A binder for this site has to satisfy a chemically mixed surface, where nonpolar loop residues and helical tyrosines lie alongside charged arginines and small polar side chains. It must cover the greasy parts without stranding polar groups away from water. The target is leucine-rich repeat and death domain-containing protein 1-like from Elasmobranchii, and the starting design is a 63-residue helical minibinder.

Target sequence: MKNMEKLIAAYNKINHLPKSLTELSKLKCINMRGNKLTSLPTDFGQLHALEEIDLKENPLVRPPMLVCDGGKYIEIEQYLKYAYARDKRFMDNVLLLVPKSIPADDFDHFCKKLHLPTAEINSLGKLRIPLEEKVNSALTWWQTHRVADREPAEATEELIRTLDRADLYNLASKIRSLRTCTQAIKL

Starting binder: NELEEIIQQLRIELEYLNFRLPRNENNDDGDDDEDYEYIYRRIRELAREIMRLEKEVEEQAQQ

All structures and binding effects here are computed, and none has been tested by experiment. Each mutant changes the binder and is compared with the parent sequence, the best design so far.

## Mutant 1

Q: What does Ile12Val/Glu58Lys do?

A: Predicted affinity falls, with no reliable pose. In the parent, Ile12 in helix 1 rests on target Val61 and Pro64, while Glu58 in helix 2 hydrogen-bonds to target Ser173 and forms a salt bridge with Arg176. Valine reaches less far and lysine reverses the charge, so either could be responsible.

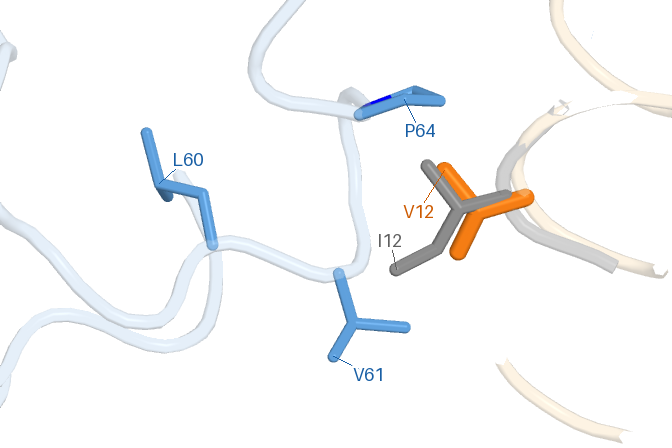
Ile12Val near target Leu60, Val61 and Pro64, with the old side chain gray, the new one orange and target residues blue. Each close-up shows one of several predicted models, with close polar atoms joined by dashes; the text follows the consensus of the predictions, so the two can differ.

## Mutant 2

Q: How does Phe19Asn/Glu58Ile fare?

A: Predicted affinity drops, and the binder's placement is uncertain. Phe19 in helix 1 lies against target Val67, Gln78 and Tyr79, a patch that small, polar asparagine probably covers poorly. Isoleucine also removes the charge at 58.

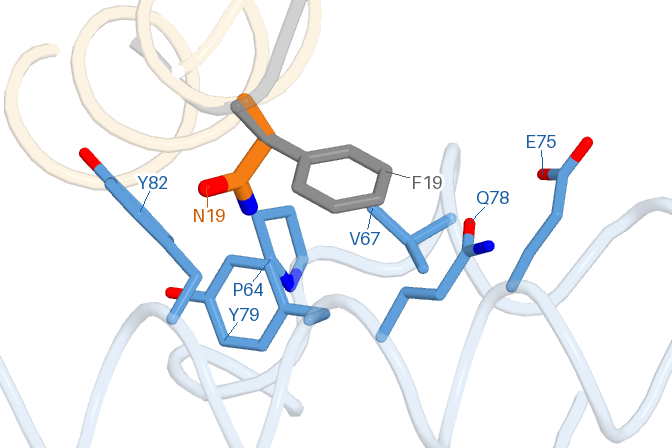
Phe19Asn, overlaid on the parent pose, near target Val67, Gln78 and Tyr79.

## Mutant 3

Q: What follows from Phe19Ala/Glu58Phe?

A: Predicted affinity falls, without a dependable model of the complex. Alanine gives up the ring at 19, and phenylalanine at 58 cannot form a salt bridge. The two effects cannot be separated.

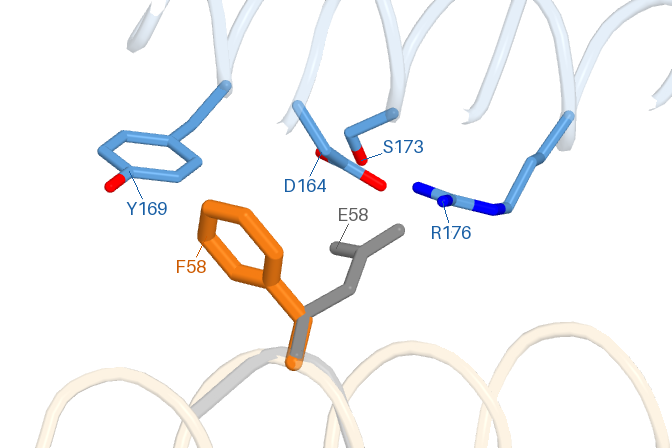
Glu58Phe, overlaid on the parent pose, near target Tyr169, Ser173 and Arg176.

## Mutant 4

Q: What happens with Arg23Ile/Tyr40Trp?

A: The mutant loses predicted affinity and has no convincing pose. Arg23 in helix 1 leans on target Tyr82, and Tyr40 in helix 2 on target Lys186. Shorter, uncharged isoleucine or bulkier tryptophan may fit badly, but the contacts do not settle which.

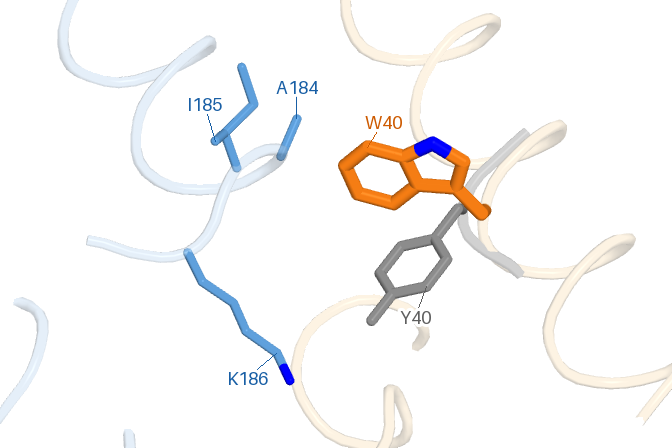
Tyr40Trp near target Ala184, Ile185 and Lys186.

## Mutant 5

Q: What is the effect of Glu58Tyr?

A: Predicted affinity falls, and no trustworthy pose emerges. This single change isolates position 58. Tyrosine can hydrogen-bond but offers target Arg176 no negative charge, suggesting that glutamate's salt bridge, or its slimmer shape, matters.

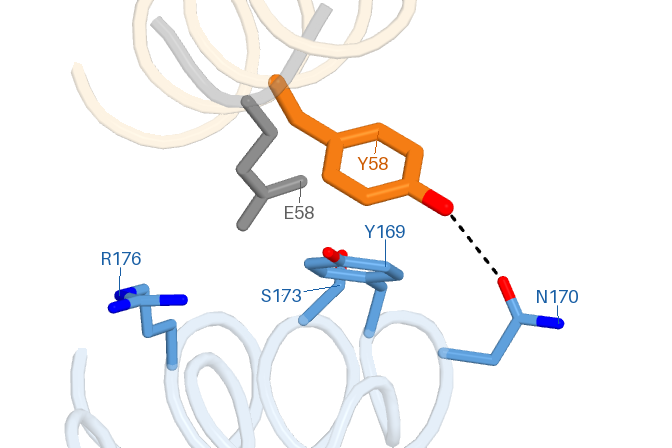
Glu58Tyr near target Tyr169, Ser173 and Arg176.

## Mutant 6

Q: How does Gln8Tyr/Glu58Asp compare with the parent?

A: Its predicted affinity is lower and its pose unresolved. Gln8 in helix 1 touches target Val61, where a ring may be too large. Aspartate keeps the charge at 58 but may not reach target Ser173 and Arg176. Neither explanation is tested alone.

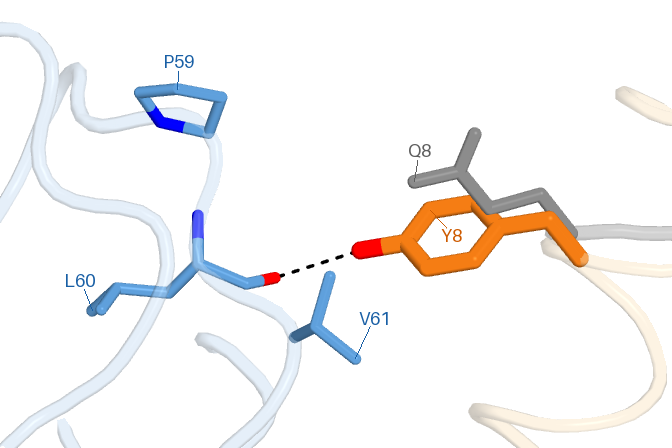
Gln8Tyr near target Pro59, Leu60 and Val61.

## Mutant 7

Q: What does Glu54Phe do?

A: Predicted affinity declines, leaving the binder without a clear placement. Glu54 in helix 2 lies against target Arg176. A rigid, nonpolar ring may suit these positively charged surroundings less well than a flexible acid.

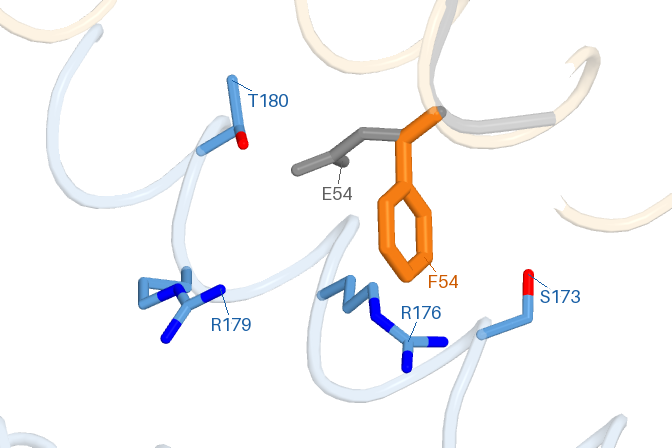
Glu54Phe, overlaid on the parent pose, near target Arg176, Arg179 and Thr180.

## Mutant 8

Q: What comes of Tyr16Ile/Asn18Tyr, both in helix 1?

A: Predicted affinity falls, and the modeled complex is unreliable. Tyr16 covers target Pro64, Leu66 and Val67, while Asn18 hydrogen-bonds to the backbone of target Gln183. Isoleucine may cover less of that nonpolar patch, or the new tyrosine may crowd its neighbors.

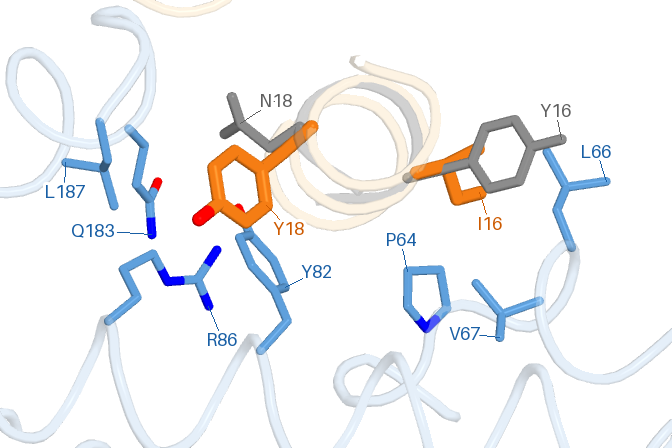
Tyr16Ile/Asn18Tyr, overlaid on the parent pose, near target Pro64, Leu66, Val67 and Gln183.

## Mutant 9

Q: How does Glu15Lys/Tyr16Gly fare?

A: Down goes predicted affinity, with no settled pose. Glu15 in helix 1 touches target Pro64, hydrogen-bonds to Tyr79 and Gln183, and forms a salt bridge with Arg86. Lysine would likely repel that arginine, while glycine removes the ring at 16 and tends to loosen helices.

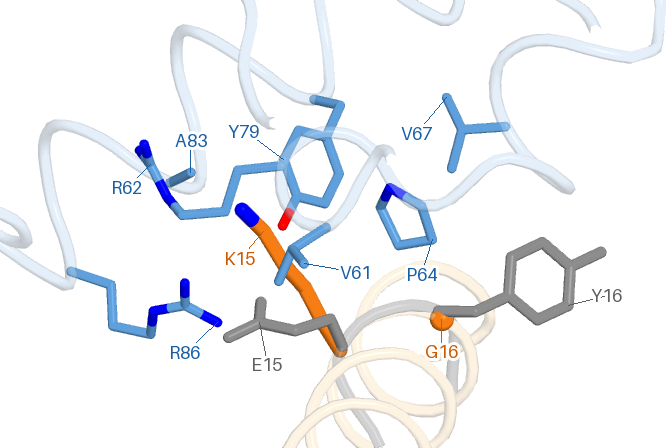
Glu15Lys/Tyr16Gly, overlaid on the parent pose, near target Pro64, Val67, Tyr79 and Arg86.

## Mutant 10

Q: What happens with Tyr16Trp?

A: Predicted affinity falls, and the pose is in doubt. Tryptophan is also aromatic, but larger. Together with the isoleucine and glycine mutants, this suggests that the patch at target Pro64, Leu66 and Val67 prefers tyrosine's size and shape.

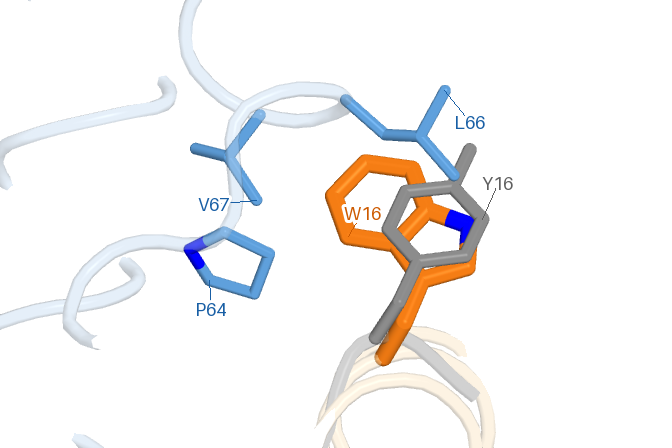
Tyr16Trp near target Pro64, Leu66 and Val67.

## Mutant 11

Q: What is the effect of Arg11Leu/Arg23Pro?

A: Predicted affinity drops, and no credible pose is found. Arg11 in helix 1 sits near the like charge of target Arg179 but hydrogen-bonds to Thr180 and Gln183. Leucine removes the repulsion and the bonding groups together. Proline at 23 may distort the helix and forfeit the contact with target Tyr82.

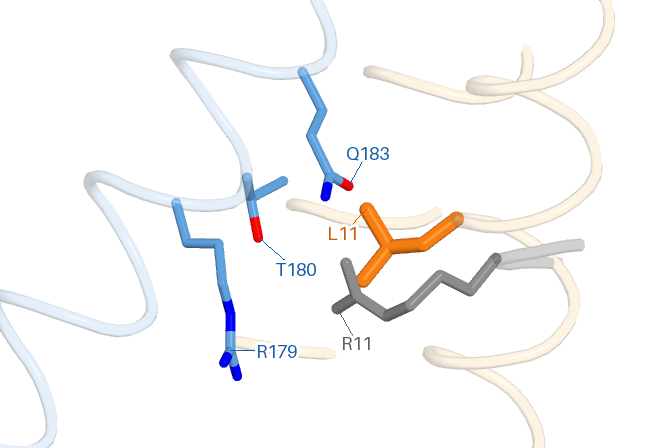
Arg11Leu near target Arg179, Thr180 and Gln183.

## Mutant 12

Q: What does Pro22His do?

A: Predicted affinity rises. Pro22 in helix 1 only grazes target Lys186, whereas histidine settles against target Tyr82. Binder Arg23 leaves that tyrosine and forms a salt bridge with target Glu75, while Tyr40 and Glu54 lose their contacts with target Lys186 and Arg176. The ring contact and new charge pair plausibly outweigh these losses, and removing proline may steady the helix. This mutant becomes the parent sequence.

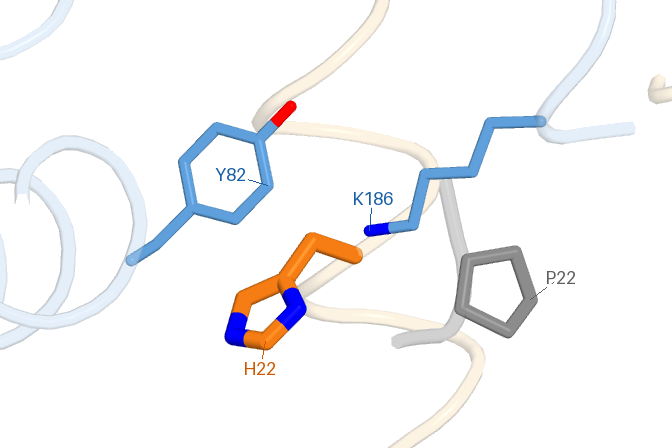
Pro22His near target Tyr82 and Lys186.

## Mutant 13

Q: How does Asn18Gln/Glu58Leu fare?

A: Predicted affinity falls. Gln18 keeps the backbone hydrogen bond to target Gln183 and adds packing there, and binder Ile12 gains contact with target Pro64. Leu58, however, makes no lasting contact, giving up target Ser173 and Arg176. That loss is the likelier cause, consistent with Glu58Tyr.

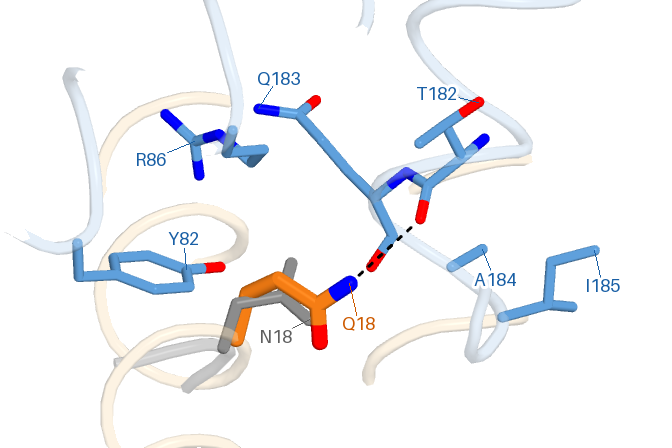
Asn18Gln near target Tyr82, Arg86 and Gln183.

## Mutant 14

Q: What follows from Ile43Val/Gln62Arg, both in helix 2?

A: The pair raises predicted affinity. Val43 still rests on target Ala184, and Arg62 lies against target Tyr169, which glutamine scarcely reached. Binder Lys55 gains a hydrogen bond to target Ser173, while Leu14 loses contact with target Gln183. Arginine pairs well with aromatic rings, but neither change is tested alone. Both enter the parent sequence.

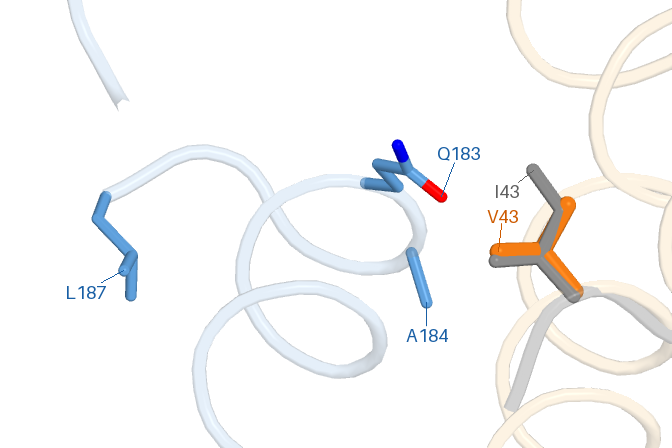
Ile43Val near target Gln183, Ala184 and Leu187.

## Mutant 15

Q: What happens with Glu15Asp/Asn18Ala?

A: Predicted affinity rises. Asp15 retains glutamate's packing on target Pro64 and Tyr79, its hydrogen bond to Tyr79 and its salt bridge with Arg86. Ala18 gives up the backbone hydrogen bond and only brushes target Tyr82 and Gln183, while binder Met51 gains contact with target Cys181. These contacts do not clearly explain the gain, though alanine's preference for helices may contribute. Both changes are kept.

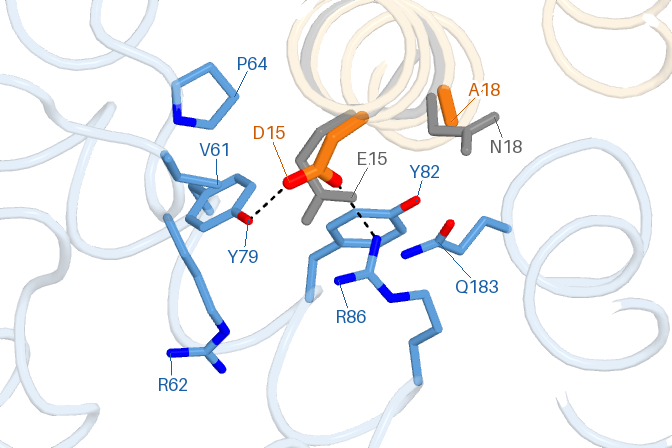
Glu15Asp/Asn18Ala near target Pro64, Tyr79, Arg86 and Gln183.

## What the target wants

The best design carries Glu15Asp/Asn18Ala/Pro22His/Ile43Val/Gln62Arg. Its predicted affinity is far above the starting design's, and its interface is modeled with confidence.

Final binder: NELEEIIQQLRIELDYLAFRLHRNENNDDGDDDEDYEYIYRRVRELAREIMRLEKEVEEQARQ

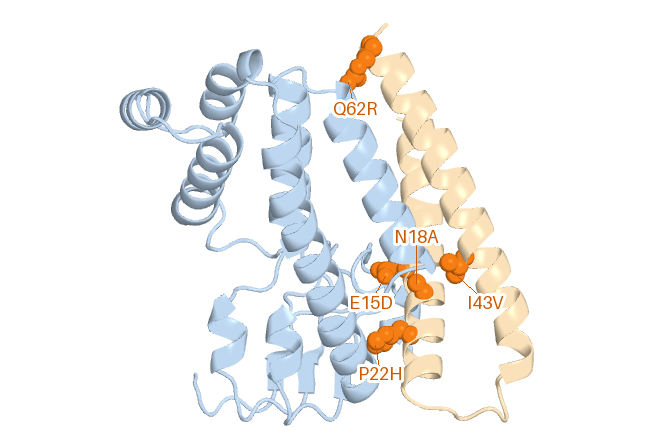
The final complex, with the target pale blue, the binder pale orange and side chains that differ from the start as orange spheres.

On helix 1, the predictions favor Ile12, Tyr16 and Phe19 covering the target surface from Val61 through Val67 to Tyr79, with histidine at 22 against target Tyr82. They also favor an acid at 15 facing target Arg86 and arginine at 23 facing target Glu75. Position 18 can be small and need not hydrogen-bond.

On helix 2, the favored design sets nonpolar Val43, Ile50 and Met51 along the target stretch from Ser177 to Ala184, with Arg62 on target Tyr169. Glutamate is preferred at 58, beside target Ser173 and Arg176, since every mutant replacing it loses predicted affinity.

The clearest changes to avoid, each tested alone, are tryptophan at 16, phenylalanine at 54 and tyrosine at 58. Paired changes also caution against lysine facing the target's arginines, removing the rings at 16 or 19, and putting glycine or proline into helix 1.